# Recognizing the helices and loops of adenosylcobinamide kinase

This site on adenosylcobinamide kinase from Thermoactinomycetaceae poses a problem of mixed chemistry. Nonpolar side chains lie among charged groups and exposed loop backbone, so a binder must cover the former while compensating the latter for any water it displaces.

Target sequence: MIRLVTGGIRSGKSKYAEELAHQLGSRVCYVATGVITDQEMENRVKRHQQRRPENWRVLEESVCLAESVKQVKEPVLLIDCLSTWTTNRLMELSPEQTDADQGEFERKMGEEAGELVQALQGKEAVIVTSETGLGGIQVSKIGRMFQDALGTVNQKVAASADEVWMTVAGVPWRVKG

Starting minibinder, 72 residues: SRRRMEIVKQLIAELLVYAPDNPAADGVILELEKMHMAPEAPTQEELDDIARKVDQVFDEAMEERERRRRGQ

Structure prediction before any mutation:
């Protein structure tokens, strides 16, 4: 069963997702998509990230999400988050690939989101993401590529999810299921 | 220099994920995009300067949020 939790920055989405995962079982794999490259960047990333649950197994996977979740033995997964996963994948593109992109990145991320959903069959999964595009069109090409790709990833996952939740000011609202 | 370019990528990702739909971030993302596309990594000074601009984006967002809470 797949439960998608979305919302704005500081909306309480990660806290609610943790509550959902905890209700589903005591054996949870927390799949962290964040990347830490050095001590200086580690300090910056921690200032903006949600705290990870202390008692769950942590699987750090920034890129190969579908492949990694296939190996998870725990009956419950908390995937945190599709937004960071999408940026990690975007930053793997060369400058030439970025400059030449005309929707290929978006299509690729949609396919990988489909692979993720298939890999989660038979598991209990809580997936965290962000809403995008609510404040208008991004000015940069990288920003537009991110918005388009995350939007497609969110739509692909939400279409297959049994439940979709939106958090607003710490209040969860079930919009699907 | 490779390390500095990785920091540029991470700053872009940070703004995209944690400052979505923030107009103050748009200009900083454009500067970072230019650094990412450049044939050479930024100098340490250039990197420090842009990182301060990233911090300012978040500091200004914090101040605006606090103003709305107090002065609404």
């Amino acid at each position: 069963m797949i439960r998608l939790v979305t919302g704005g920055i500081r909306s309480g989405k990660s806290k609610y997702a943790e509550e959902l995962a905890h209700q589903l079982g005591s054996r949870v794999c927390y799949v962290a998509t964040g990347v830490i490259t050095d001590q200086e960047m580690e300090n910056r990333v921690k200032r903006h990230q949600q705290r990870r649950p202390e008692n769950w197994r942590v699987l750090e996977e920034s890129v190969c999400l579908a492949e990694s979740v296939k190996q998870v033995k725990e009956p419950v997964l908390l995937i945190d988050c599709l937004s960071t996963w999408t940026t990690n994948r975007l930053m793997e593109l060369s400058p030439e690939q970025t400059d030449a992109d005309q929707g290929e990145f978006e299509r690729k991320m949609g396919e990988e989101a489909g692979e993720l959903v298939q890999a989660l069959q038979g598991k209990e999964a809580v997936i965290v993401t962000s809403e995008t595009g609510l404040g208008g069109i991004q000015v940069s090409k990288i920003g537009r590529m991110f918005q388009d790709a995350l939007g497609t990833v969110n739509q692909k996952v939400a279409a297959s999810a049994d439940e979709v939740w939106m958090t607003v000011a710490g209040v969860p609202w079930r919009v699907k299921g | 220099s490779r390390r500095r370019m990785e920091i540029v990528k991470q700053l872009i990702a940070e703004l995209l994920v944690y400052a979505p739909d923030n107009p103050a971030a748009d200009g900083v993302i454009l500067e970072l995009e230019k650094m990412h596309m450049a044939p050479e990594a930024p100098t340490q000074e250039e990197l420090d300067d842009i990182a301060r601009k990233v911090d300012q984006v978040f500091d200004e967002a914090m101040e605006e949020r606090e103003r709305r809470r107090r002065g609404q």

All structures and binding effects here are computed, and none is measured. Each variant is ranked against the parent sequence, meaning the best design so far. Residues belong to the binder unless assigned to the target.

## The helical contact faces

In E33->Y/F58->S, the original glutamate touches target I142 and hydrogen-bonds to its backbone, while the phenylalanine rests on target H48. Predicted affinity declines steeply from that of the parent sequence. No reliable bound arrangement emerges, and the loss of either contact could be responsible.

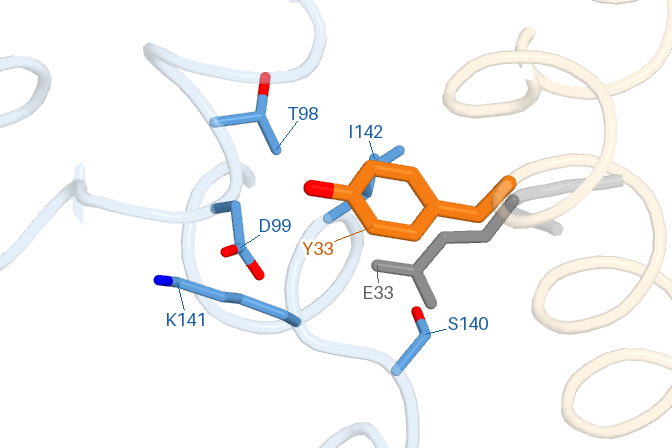
E33->Y is overlaid on the parent pose near target S140, K141 and I142, with the old side chain gray, the new orange and the target blue. Only one of the repeated predictions is pictured each time, with dashes for its possible hydrogen bonds; the text counts only contacts that most of the models share.

E14->D/Y18->E alters a glutamate that pairs with target R44 and hydrogen-bonds to target H48, and a tyrosine against target I9, H48 and Q49. The pair greatly weakens the modelled interaction. The binder's placement becomes uncertain, perhaps because aspartate has less reach and glutamate cannot replace aromatic packing.

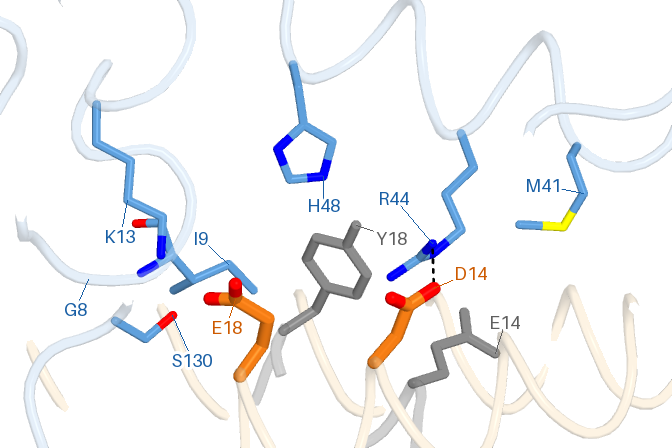
Y18->E and E14->D are shown with target I9, M41, R44 and H48.

I12->V/A13->S/I29->N changes I12, against target M91 and I142, A13, against target T87, and I29, which grazes target Q138 and S140. This variant is predicted to bind far less tightly than the parent sequence. Its geometry is unresolved, though reduced nonpolar surface is a plausible cause.

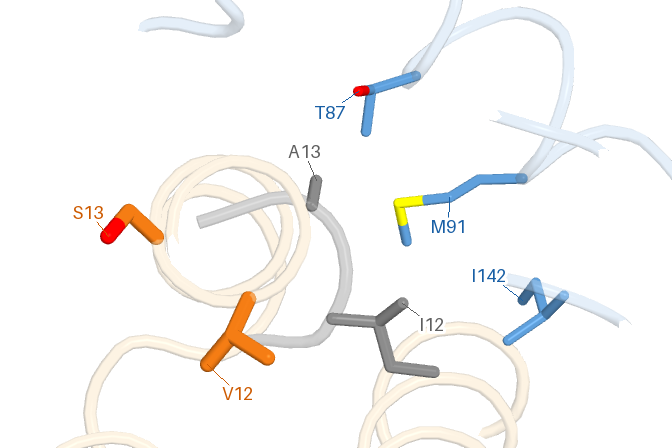
I12->V and A13->S appear beside target T87, M91 and I142.

I7->R replaces a first-helix isoleucine lying against target M41. Computed affinity improves, and the edit is carried forward. The arginine forms a salt bridge with target D38, which probably outweighs the contacts lost between L11 and target R44 and between E14 and target H48.

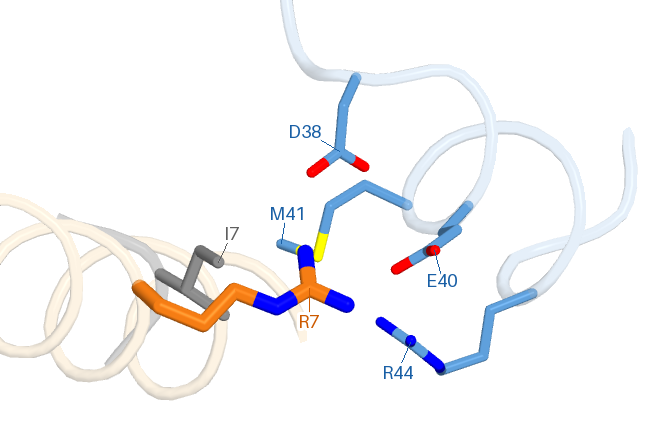
I7->R is shown among target D38, E40, M41 and R44.

In L11->Y/V17->A/Y18->R, the leucine skims target M41, the valine sits against target S83, T84 and T87, and the tyrosine meets target V45. With these edits, binding is expected to be severely compromised. Y11 finds no lasting partner, A17 only brushes target T84 and T87, and R18 lies on target M41. Lost valine packing may contribute, although its effect is not isolated.

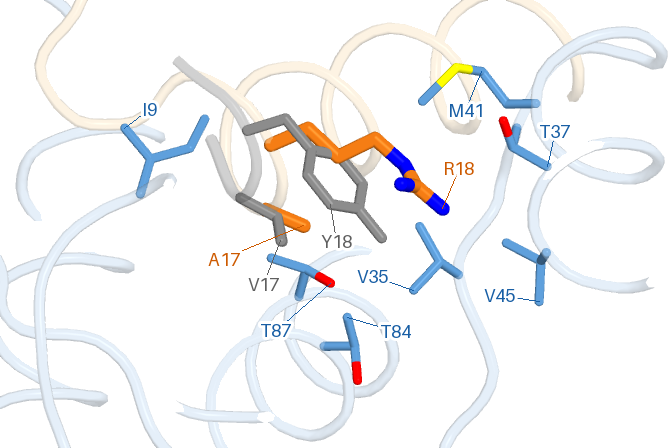
Y18->R and V17->A appear with target M41, V45, T84 and T87.

## The loop around target Q138 and the neighboring helices

D26->E/G27->E changes two second-helix residues: D26 hydrogen-bonds to target Q138, and G27 has no stable partner. Predicted affinity shows little departure from that of the parent sequence, which is retained. E26 trades the hydrogen bond for packing on target Q138, E27 stays unengaged, and E33 gains a bond to the backbone of target I142. These changes may roughly cancel.

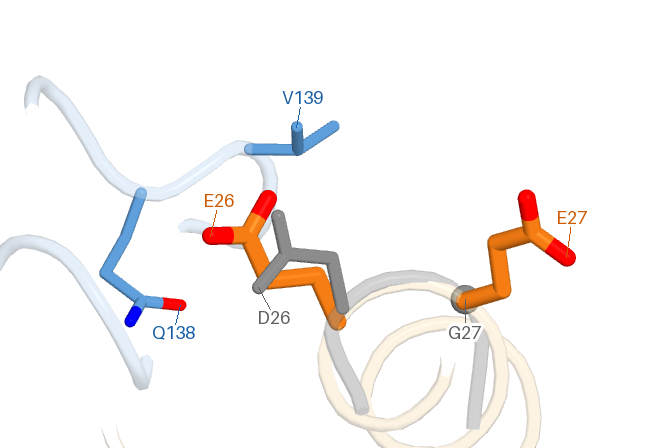
D26->E and G27->E are drawn with target Q138 and V139.

R7->E/I29->Y replaces the arginine paired with target D38 and the isoleucine at the edge of target Q138 and S140. Together the edits sharply weaken the predicted interaction, leaving no dependable model of the complex. Repulsion from target D38 is a reasonable explanation, but the bulky tyrosine may also interfere.

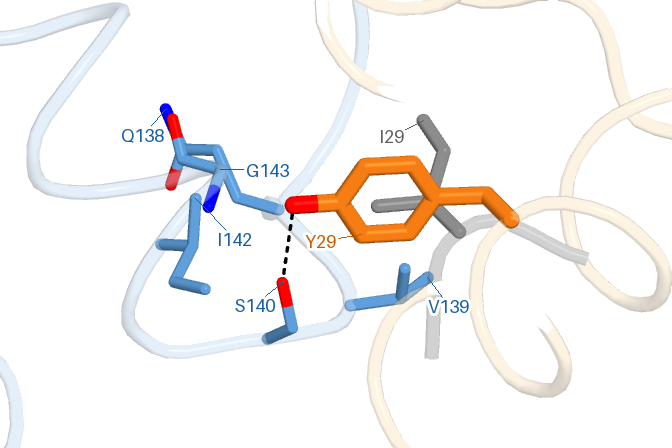
I29->Y is shown near target Q138, V139, S140 and I142.

L30->A/D55->Q alters a leucine resting on target S140 and a third-helix aspartate paired with target R44. The modelled complex is much weaker than that of the parent sequence. Neither replacement holds a contact, and E33 loses its packing on target S140 and its backbone bond to target K141. The cost probably reflects loosening at both patches.

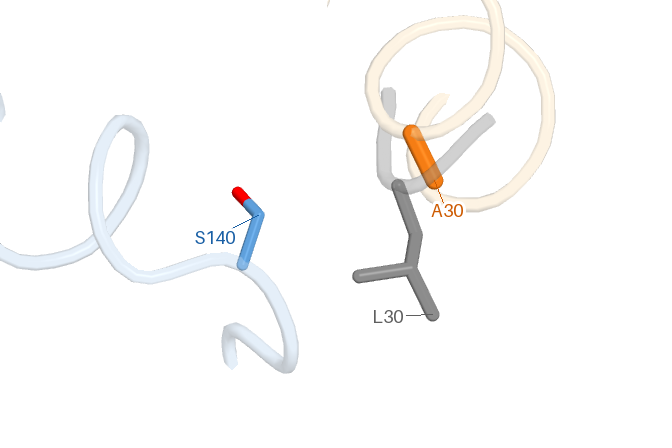
L30->A appears beside target S140.

E14->F/L16->I/I29->L changes E14, now against target M41, L16, against target T87 and F146, and the lightly engaged I29. Computed affinity worsens. F14 covers target M41 and V45, and L29 meets target S140, but I16 keeps only target F146, and D21 loses its bond to the backbone of target G135. The added packing apparently fails to repay these losses.

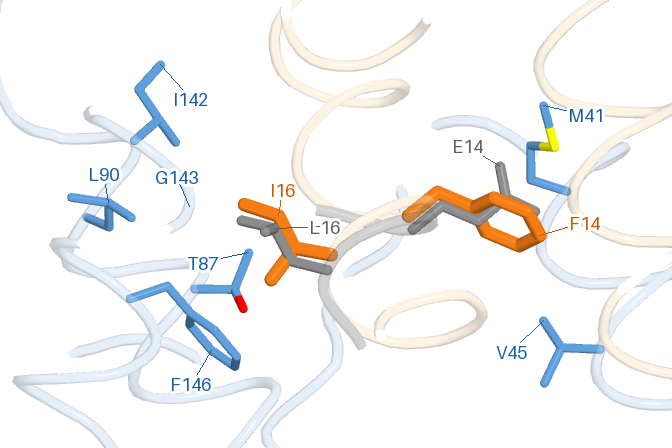
L16->I and E14->F are shown with target M41, V45, T87 and F146.

L16->F/V17->Q/D21->V alters the two aliphatic residues flanking target T87 and a loop aspartate that touches target L134 and bonds to the backbone of target G135. These edits would be expected to impair binding badly. No trustworthy pose results; crowding at 16, buried polarity at 17 and the missing hydrogen bond are all possible causes.

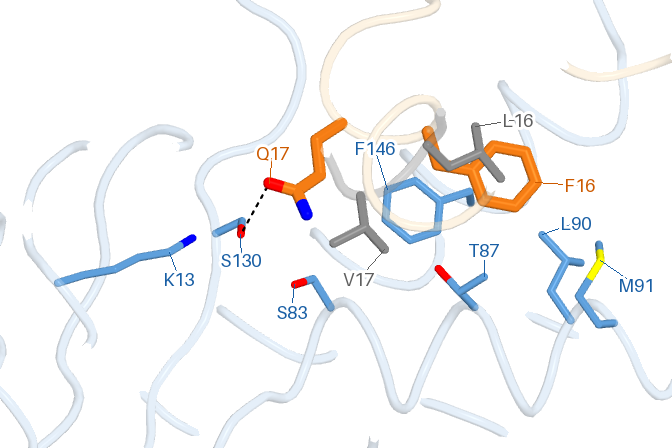
L16->F and V17->Q appear among target S83, T87, M91 and F146.

## The region around target R10 and the binder's loop

In D26->Q/R65->E, the aspartate hydrogen-bonds to target Q138, and the third-helix arginine lies against target R10. Predicted affinity improves on that of the parent sequence, and both edits are kept. E65 forms a salt bridge with target R10, while Q26 rests on target Q138 and bonds to the backbone of target V139. E33 also gains a bond to the backbone of target I142. Turning repulsion into attraction probably helps, as may glutamine's hydrogen-bond donor, but their shares cannot be separated.

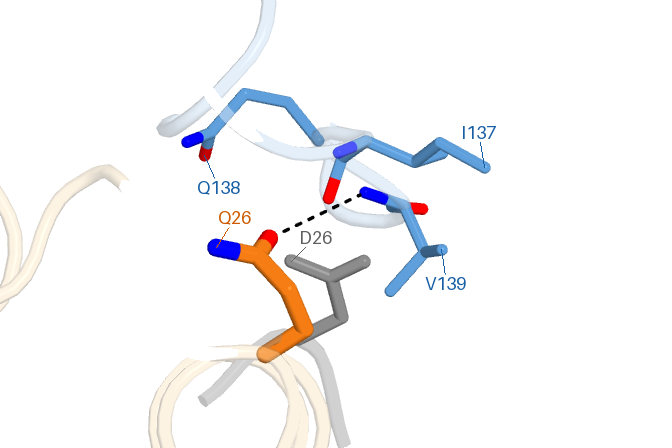
D26->Q is drawn with target I137, Q138 and V139.

A19->D/I29->R/F58->D changes a loop alanine with no regular partner, the isoleucine bordering target Q138 and S140, and a phenylalanine now against target M41 and R44. The combination greatly weakens the computed interaction. The binder cannot be placed with confidence, possibly because charges at formerly nonpolar positions disturb either the interface or its own fold.

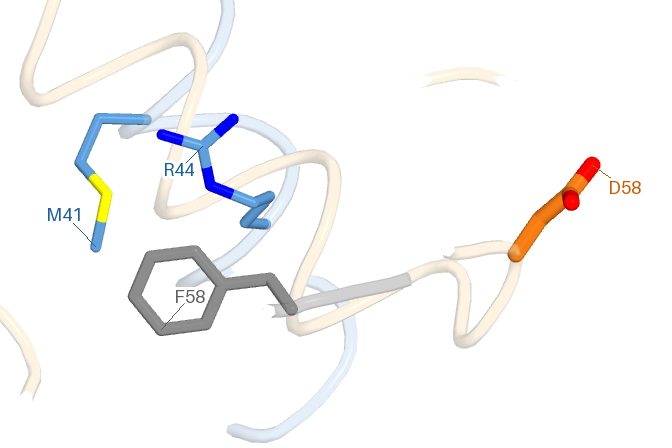
F58->D is overlaid on the parent pose beside target M41 and R44.

In P20->T/H36->I/R68->D, the proline brushes target I9 and Q138, the histidine rests on target P95, and the arginine makes no sustained contact. This variant is predicted to bind more tightly and becomes the parent sequence. I36 meets target I142, T20 touches the target only lightly, and D68 remains free. A13 gains packing on target T87, and E33 a hydrogen bond to target S140. Better nonpolar coverage of target I142 may contribute, although the gain belongs to the three edits together.

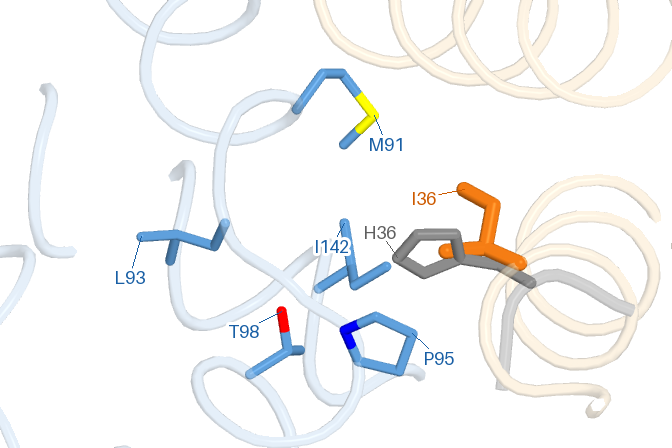
H36->I is shown with target M91, P95, T98 and I142.

E14->Q/L16->N/D21->W replaces two carboxylates, paired respectively with target R44 and R10, and the leucine against target T87 and F146. Modelled affinity falls sharply. There is no credible bound pose, plausibly because two salt bridges disappear while a nonpolar contact turns polar.

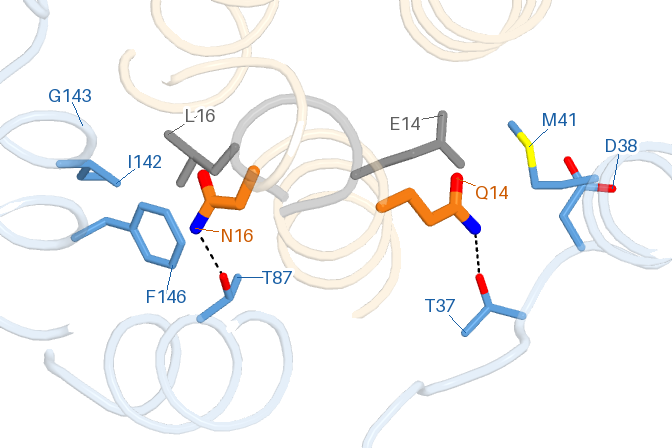
L16->N and E14->Q appear with target M41, T87 and F146.

T20->L/I29->R/I50->V changes two residues that graze the loop around target Q138 and a third-helix isoleucine without a consistent contact. With these edits, binding is expected to suffer greatly. L20 touches target Q138 and F146, and both L20 and R29 hydrogen-bond to target Q138, while V50 stays unengaged. However, I12 leaves target I142, and E33 loses contacts with target S140 and K141. Those losses may matter, but the contacts do not clearly explain so large a decline.

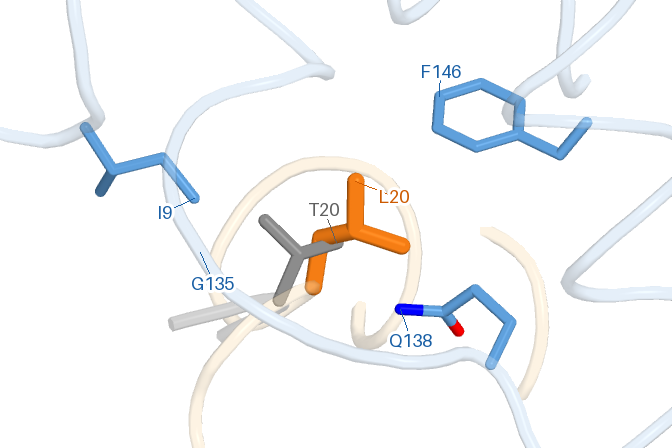
T20->L is drawn among target I9, G135, Q138 and F146.

## The whole interface

The highest-ranked design carries I7->R/P20->T/D26->Q/H36->I/R65->E/R68->D. Its predicted binding is far better than that of the starting design, and its interface is modelled with confidence.

Final sequence: SRRRMERVKQLIAELLVYATDNPAAQGVILELEKMIMAPEAPTQEELDDIARKVDQVFDEAMEEEERDRRGQ

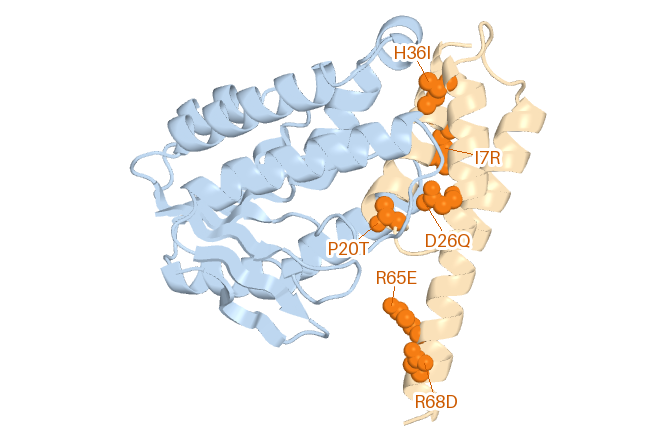
The final complex shows the target in pale blue and the binder in pale orange, with side chains that differ from the start as orange spheres.

The predictions favor a compact nonpolar face on the first helix, with I12, A13, L16 and V17 covering target S83, T87, M91, I142 and F146. On the second helix, they favor nonpolar L30, I36 and M37 against target S140, I142 and the P95 region, alongside Q26 and E33 as hydrogen-bond partners for the target backbone.

They also favor complementary charges: E14 for target R44, and D21 and E65 for target R10. Arginine at 7 is the only edit favored in isolation, although its bridge to target D38 is not among the final contacts.

The predictions disfavor combinations that shrink the nonpolar contacts or make them polar, remove salt bridges, replace aromatic Y18 or F58, or put an acid at 7. Because these edits come in groups, each warning about a single position is an inference. Extra contacts alone do not ensure better predicted binding, particularly when existing ones are displaced.